Biochemist: One arginine on a target helix is surrounded by binder aromatic rings, backbone and an aspartate. The target is large ribosomal subunit protein bL17 from Anaerolineae, and its partner is a 68-residue minibinder.

Target: MRHRVAGKKLNRSGGHRRALLRNLVSELIRHERIKTTEAKARAVRPMAERLVTKARKAQAERVVELAKQRDVRRLSAWFNAKRAGQLIELVEQGDEEGLGRMAQELALHARRQVLATLTDRGLVRKLVEEIAPRYIDRPGGYTRIIKLGPRKGDAAPMAILELVE

Starting binder: DPNYSPAERAYPERFDAAFDEAADLFQEQGGSISEGDEVSESDVEFFAFADAYLDEHVDEDDEDFPDQ

Modelled complex:
Amino acid sequence: MRHRVAGKKLNRSGGHRRALLRNLVSELIRHERIKTTEAKARAVRPMAERLVTKARKAQAERVVELAKQRDVRRLSAWFNAKRAGQLIELVEQGDEEGLGRMAQELALHARRQVLATLTDRGLVRKLVEEIAPRYIDRPGGYTRIIKLGPRKGDAAPMAILELVE
Amino acid sequence: DPNYSPAERAYPERFDAAFDEAADLFQEQGGSISEGDEVSESDVEFFAFADAYLDEHVDEDDEDFPDQ
């Protein structure tokens, strides 16, 4: 007879995994290169990549440049059609102060989304101001996993997870 | 944290809530989640599930405007 006691243990498991994820991502941003098990590297990589993508959205000067270029495709991809339209409309109205303000508000929102995961303002600042600018024109692929083979003892497959140069 | 604005404090809480919801859903579907420091292959599946869930429920930008 298989009876799941779901719910009674889920919050503990979820909470432990959540803390593990945050720690791994925080260490990656802090050191830009971490040695861990291959399973941990594979588990955290998608969220780490999404954080870099979000941090690119915080580059307010680039957003203003894209709007002035009428680059609807990139603005829509970075944000959505509604926000891309609003940015273009401000450019067409000649409202440069409004354009700058909206770009800064979008950047603040992106910082808050990153804060949800990192929770350390210093790491958020590093990601947004130091790391993400390296990848401003790169569409993805910000991390790499380098397999190191099994470690002694339990033979766990080890790897390096690092930000790409 | 007193250094955070009310809007800023809400984001980590939204992440926490959504992540825990993802864990509940994953296990209701028969998934397995470990509790130790090790990450098993089943945990890798969970993290992929959670990443997609968070993308939809925390990271989706369906707000009309960023908070102050």
């Amino acid at each position: 007879m298989r009876h799941r006691v779901a719910g009674k243990k889920l919050n503990r498991s979820g909470g432990h995994r959540r803390a593990l994820l945050r720690n791994l991502v925080s260490e990656l941003i802090r050191h830009e290169r971490i040695k861990t098990t291959e399973a941990k590297a594979r588990a955290v990589r998608p969220m780490a990549e999404r954080l870099v993508t979000k941090a690119r959205k915080a580059q307010a000067e680039r957003v203003v440049e894209l709007a002035k270029q009428r680059d609807v495709r990139r603005l829509s991809a970075w944000f959505n059609a509604k926000r891309a339209g609003q940015l273009i409309e401000l450019v067409e109205q000649g409202d440069e102060e409004g354009l700058g303000r909206m770009a800064q508000e979008l950047a603040l929102h992106a910082r808050r989304q990153v804060l949800a995961t990192l929770t350390d303002r210093g790491l958020v600042r590093k990601l947004v101001e130091e790391i993400a600018p390296r990848y401003i024109d790169r569409p993805g692929g910000y991390t790499r996993i380098i397999k190191l083979g099994p470690r002694k003892g339990d033979a766990a497959p080890m790897a390096i997870l690092e930000l790409v140069e | 944290d007193p250094n955070y604005s009310p809007a800023e404090r809400a984001y980590p809480e939204r992440f926490d809530a959504a992540f825990d919801e993802a864990a509940d859903l994953f296990q209701e579907q028969g998934g397995s989640i470990s509790e130790g420091d090790e990450v098993s292959e089943s945990d890798v599946e969970f993290f992929a599930f959670a990443d997609a869930y968070l993308d939809e429920h925390v990271d989706e930008d369906d707000e009309d405007f960023p908070d102050q």

Structural biologist: That arginine is the target's R17. Every structure and outcome here is predicted rather than measured. Each step changes one binder residue in the template, the best design so far.

Biochemist: Binder Y11 hydrogen-bonds to target H109 and lies against R112, Q113 and A116. Does Y11M strengthen, weaken or preserve binding?

Structural biologist: Preserves it, by this prediction, and the template stays. Methionine keeps the three packing partners without the hydrogen bond, so that bond seems dispensable, although contacts elsewhere shift too.

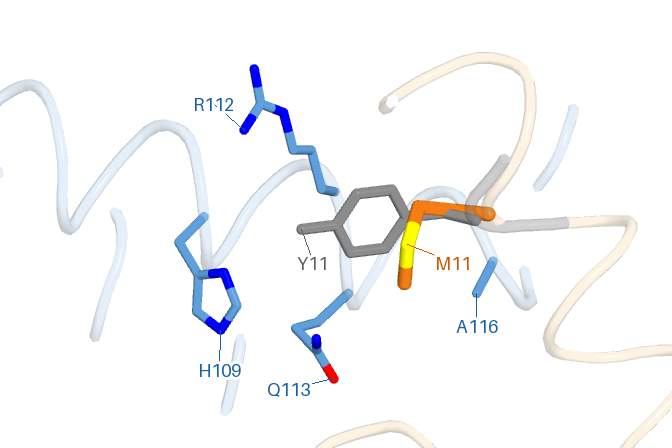
Y11M beside target H109, R112, Q113 and A116, with the old side chain gray, the new one orange and target residues blue. The close-ups each come from a single predicted structure, whose polar contacts are dashed; a bond that most other predictions lack is treated as absent in the text.

Biochemist: D20, in the binder's first helix, forms a salt bridge with target R18. Which way does D20R move binding?

Structural biologist: Downward: predicted binding deteriorates. The new arginine puts a positive charge close to R18, and repulsion is the likely cost. Binder F15 also loses contact with target R22.

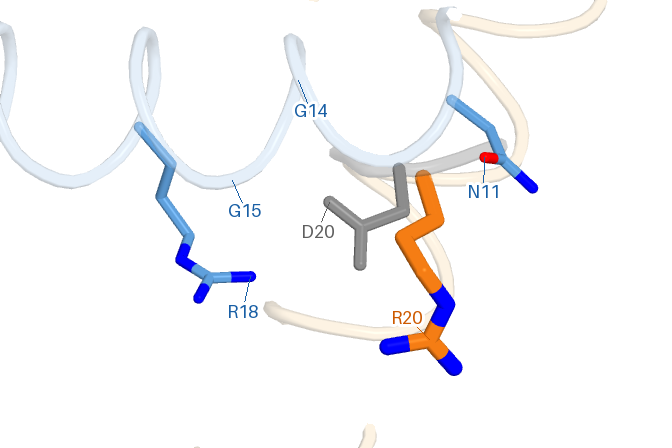
D20R with target N11, G14, G15 and R18.

Biochemist: V39, in the loop between the binder's helices, rests on target A39 and K40. How would you characterise V39F?

Structural biologist: Improved binding is predicted, so this becomes the template. The ring keeps both partners and reaches target R17, L20 and A43. Wider coverage may help in this template, though binder F47 and D51 also gain contacts.

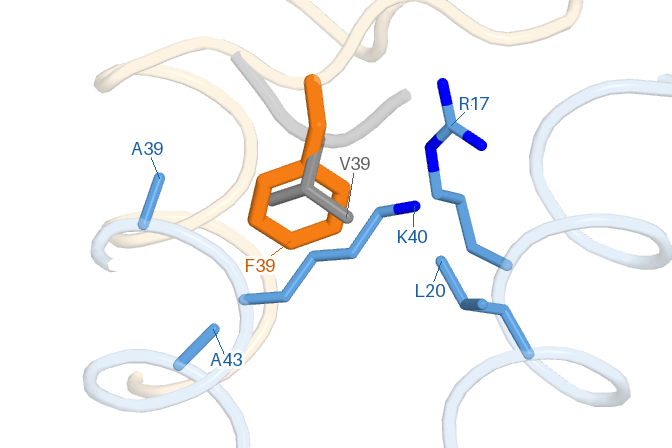
V39F among target R17, L20, A39, K40 and A43.

Biochemist: Binder E8, in the first helix, touches target L115 and pairs with R121. Is binding better with E8P?

Structural biologist: No, it is predicted to be worse. Proline makes no lasting contact, and binder Y4 slips off target L115. New contacts in the binder's central loop apparently cannot compensate, and proline, lacking a backbone amide hydrogen, may also disturb the helix.

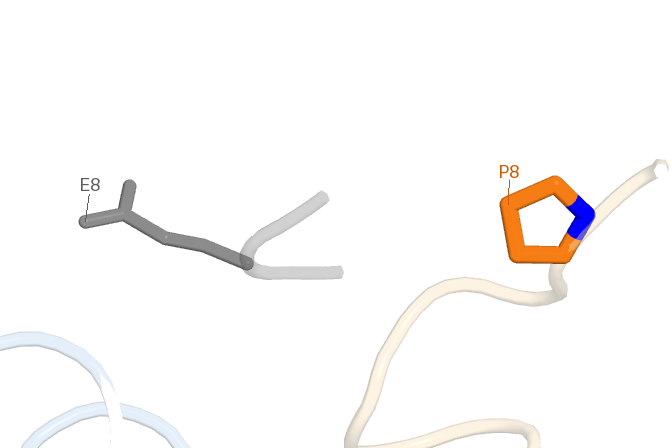
E8P, with the old binder laid onto the new pose and no target residue close enough to draw.

Biochemist: F46, in the binder's second helix, lies against target R17. Gain, loss or no change from F46G?

Structural biologist: A large predicted loss. The binder cannot be placed reliably, so there are no new contacts to interpret. Glycine removes a ring that can cover arginine's flat charged group, and its flexibility may loosen the helix.

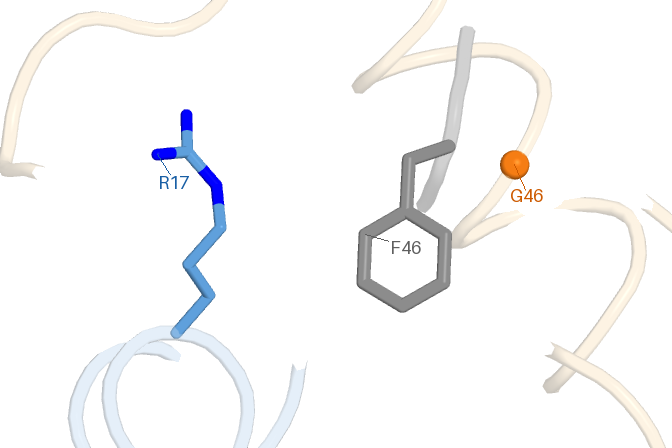
F46G next to target R17.

Biochemist: Binder F19, in the first helix, nestles among target R17, R18 and L21. What consequence does F19D have?

Structural biologist: Predicted binding becomes far weaker, and no trustworthy arrangement of the complex emerges. Despite the nearby positive charges, this spot probably needs a large nonpolar group against the leucine and the arginines' hydrocarbon stems.

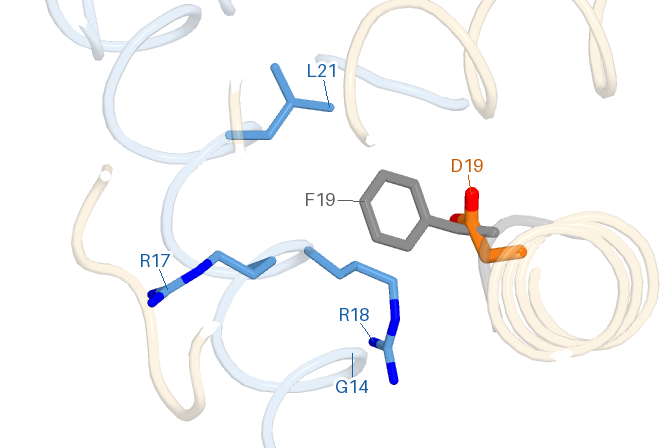
F19D laid onto the earlier design's pose, with target G14, R17, R18 and L21.

Biochemist: E41, in the binder's second helix, makes a salt bridge to target R42. What is your best estimate for E41R?

Structural biologist: It greatly weakens binding, by this prediction. Arginine finds no stable partner, and binder Y11, F15 and F47 each lose a contact. Turning attraction into repulsion plausibly unsettles the wider interface.

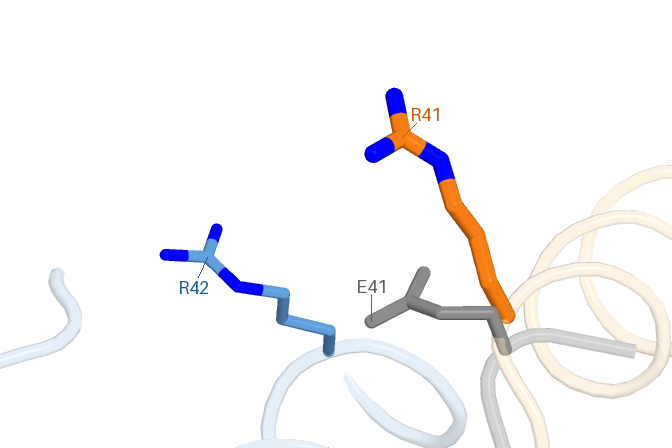
E41R with target R42.

Biochemist: P12, in the binder's first helix, sits on target L115, A116 and T119. In which direction does P12M take binding?

Structural biologist: Upward: modelled binding improves, and M12 joins the template. It touches the same three residues, while contacts elsewhere come and go, so the contacts offer no clear explanation. Methionine may fit this largely nonpolar patch more closely, or suit the helix better.

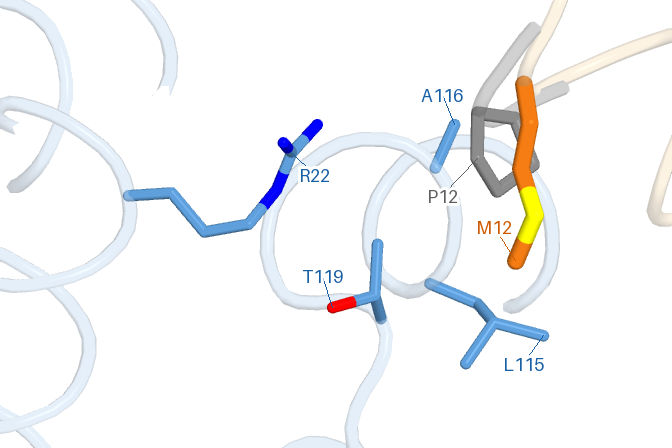
P12M near target R22, L115, A116 and T119.

Biochemist: Back to binder D20 and its salt bridge with target R18. How would you describe the outcome of D20F?

Structural biologist: Essentially unchanged binding in the prediction, so D20 stays. The ring spreads over target N11, G14, G15 and R18. Packing can apparently replace the salt bridge, which suggests that D20R suffers from its positive charge.

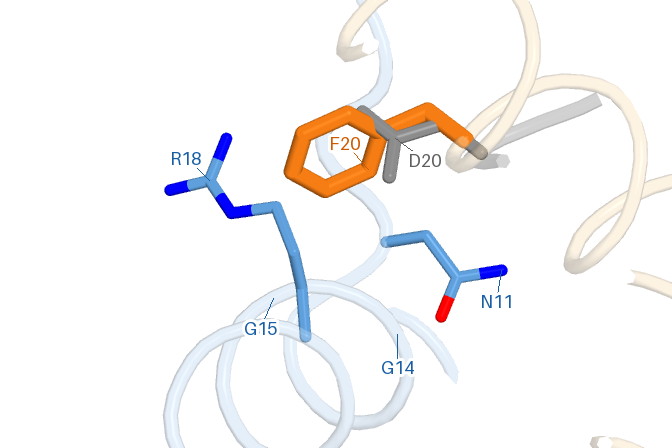
D20F alongside target N11, G14, G15 and R18.

Biochemist: D51, in the binder's second helix, touches target P46 and pairs with R50. Does D51V bind better?

Structural biologist: Yes, better, as modelled, and V51 is carried forward. Valine lies against target P46, M47 and R50, while binder V44 gains contact with target A43. Covering this hydrophobic patch seems worth more than the salt bridge.

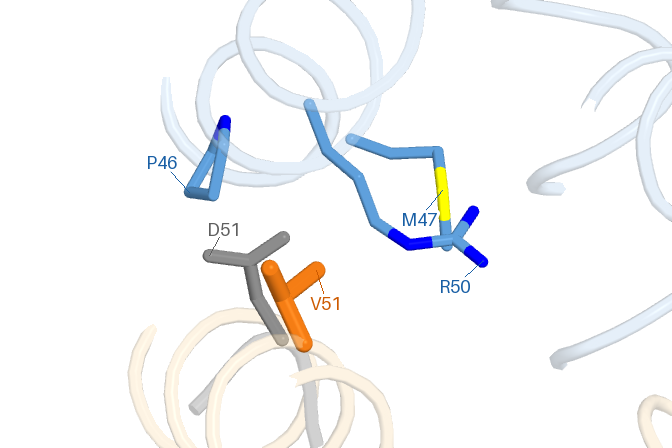
D51V with target P46, M47 and R50.

Biochemist: Binder loop residue I33 leans on target S13 and R17. Gain, loss or no change from I33L?

Structural biologist: No real change is predicted, and I33 stays. Leucine trades that packing for a backbone hydrogen bond with target R12, possibly an even exchange in an adaptable loop.

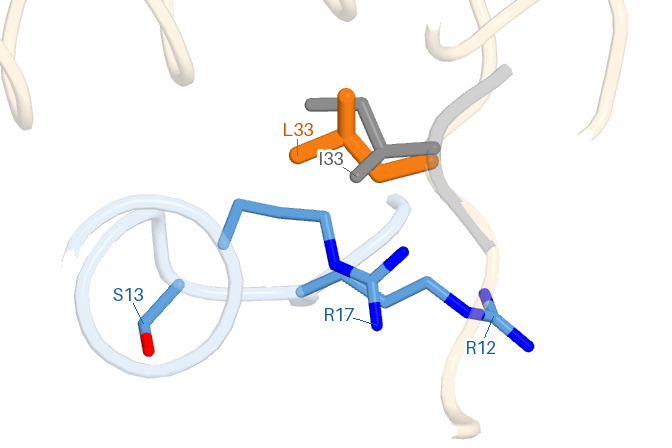
I33L near target R12, S13 and R17.

Biochemist: Binder F39 now touches target R17, L20, L24, A39, K40 and A43. What follows from reverting it with F39V?

Structural biologist: Very little; predicted binding is about the same, and the template keeps F39. Valine reaches only target A39 and K40. The ring's earlier advantage may depend on the surrounding sequence, which now includes M12 and V51, but the contacts don't establish why.

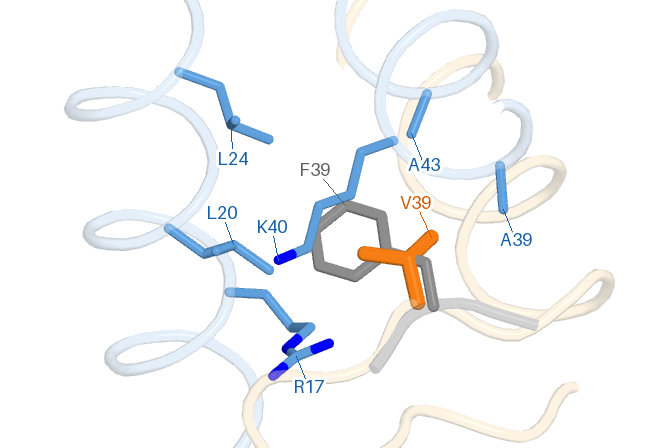
F39V among target R17, L20, L24, A39, K40 and A43.

Biochemist: E28, in the binder's first helix, only grazes target R2. Would E28A strengthen, weaken or preserve binding?

Structural biologist: Preserve it, by this prediction, leaving the template as it is. Alanine has no consistent partner, and binder D59 stops packing against target K54. The glutamate is probably too peripheral to contribute much.

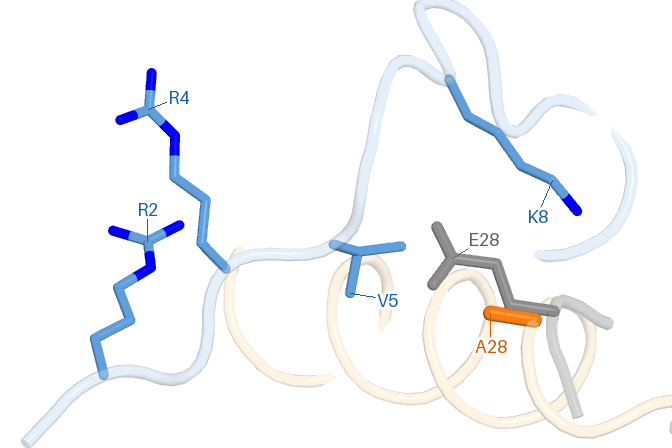
E28A with target R2, R4, V5 and K8.

Biochemist: Y4, in the binder's opening loop, rests on target L115 and hydrogen-bonds to the backbone of T119. Which direction for Y4D?

Structural biologist: Downward: computed binding deteriorates. Aspartate forms a salt bridge with target R121 but gives up both original contacts. Tyrosine's ring and hydroxyl together seem more useful than another charge pair.

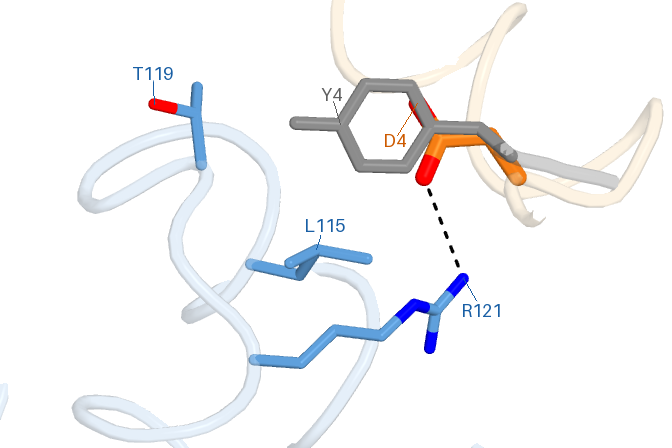
Y4D beside target L115, T119 and R121.

Biochemist: A7, in the binder's first helix, just brushes target R112. How would you characterise A7E?

Structural biologist: Much the same predicted binding, so A7 remains. Glutamate lies against R112 without forming a salt bridge. Simply bringing opposite charges near each other appears insufficient.

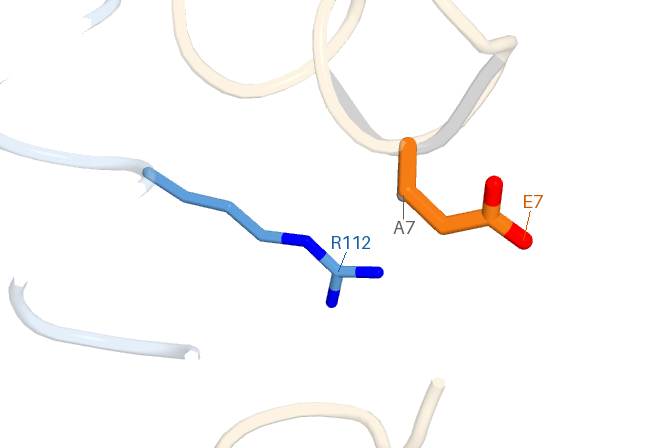
A7E next to target R112.

Biochemist: Further along that helix, binder D24 makes glancing contact with target L10 and N11. Is binding better with D24V?

Structural biologist: No, about the same, as modelled, and D24 stays. Valine only skims N11, so it probably buries too little surface to matter.

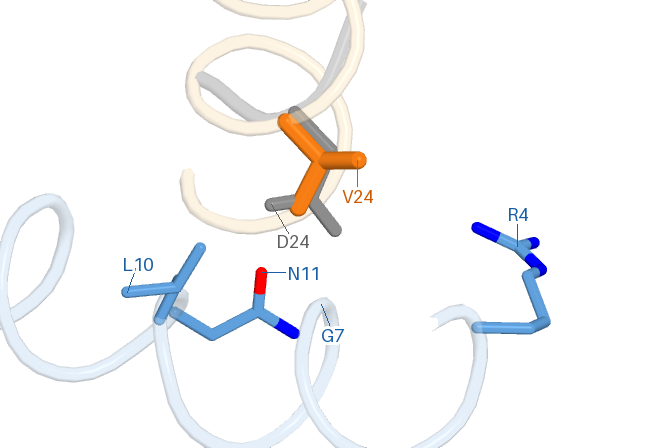
D24V with target R4, G7, L10 and N11.

Biochemist: Its binder neighbour A23 scarcely reaches target G14. Gain, loss or no change from A23T?

Structural biologist: No appreciable change is expected, and the template holds. Threonine settles against G14, while binder F19 loses contact with target R17. The two effects may cancel.

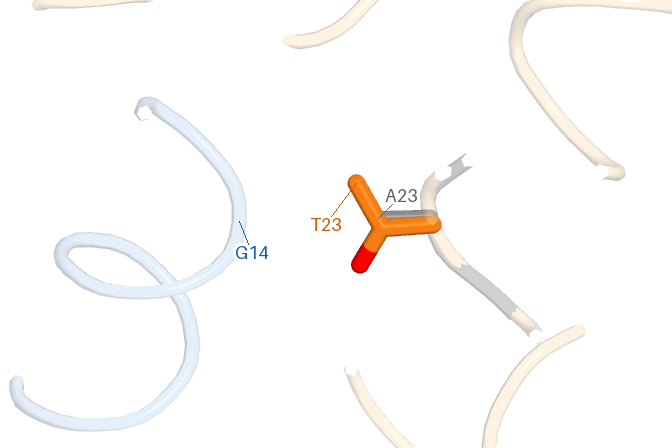
A23T beside target G14.

Biochemist: E35, in the binder's central loop, lightly touches target S13, H16 and R17. What consequence does E35D have?

Structural biologist: None to speak of for predicted binding, so E35 remains. Aspartate hydrogen-bonds to S13 and makes a backbone hydrogen bond with H16. Such bonds may add little because they replace bonds to water.

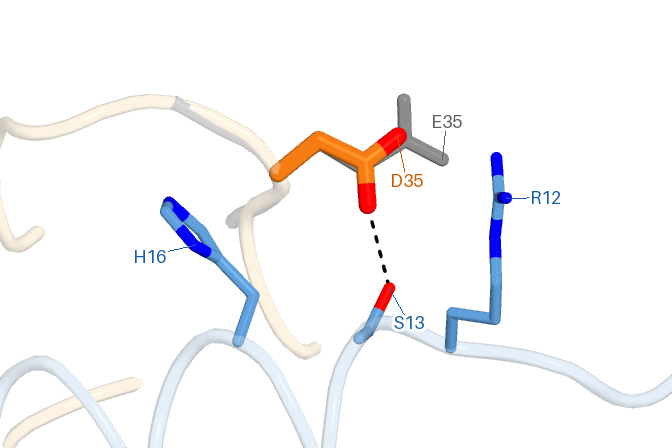
E35D near target R12, S13 and H16.

Biochemist: Which design comes out best overall?

Structural biologist: The template carrying V39F, P12M and D51V. It is predicted to bind far better than the start, and its interface is modelled with confidence.

Final binder: DPNYSPAERAYMERFDAAFDEAADLFQEQGGSISEGDEFSESDVEFFAFAVAYLDEHVDEDDEDFPDQ

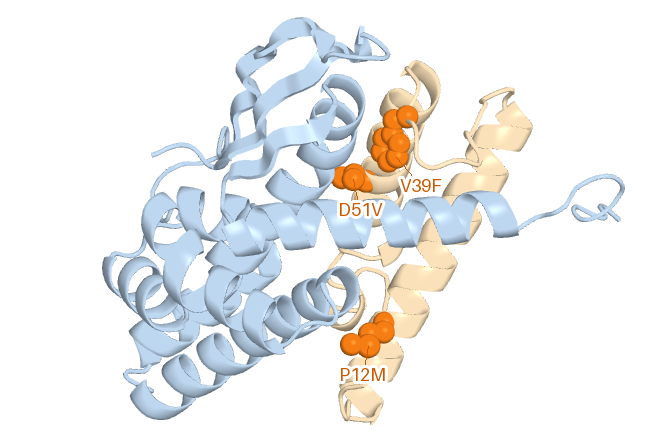
The whole final complex, with the target pale blue, the binder pale orange and the changed side chains M12, F39 and V51 as orange spheres.

Biochemist: So what does this target want from a binder?

Structural biologist: The predictions favor nonpolar packing on an arginine-rich surface, supported by well-placed acids. Binder F19 and F46 supply aromatic rings around target R17, and binder E41 pairs with target R42. The changes at those positions bring the largest predicted losses. Near target L115, T119 and R121, the favored binder residues are Y4, E8 and M12. At binder position 51, valine beats aspartate against target P46 and M47, while phenylalanine at 39 helps in one template and is matched by valine in a later one.

Binder F15, D16, D43 and F47 also line the interface, but no step tests them. Positions 7, 11, 23, 24, 28, 33 and 35 each tolerate the change tried, and position 20 accepts either aspartate or phenylalanine. The predictions argue against arginine at binder positions 20 and 41, proline at 8, glycine at 46, and trading the rings at 4 or 19 for aspartate merely because the target is positively charged.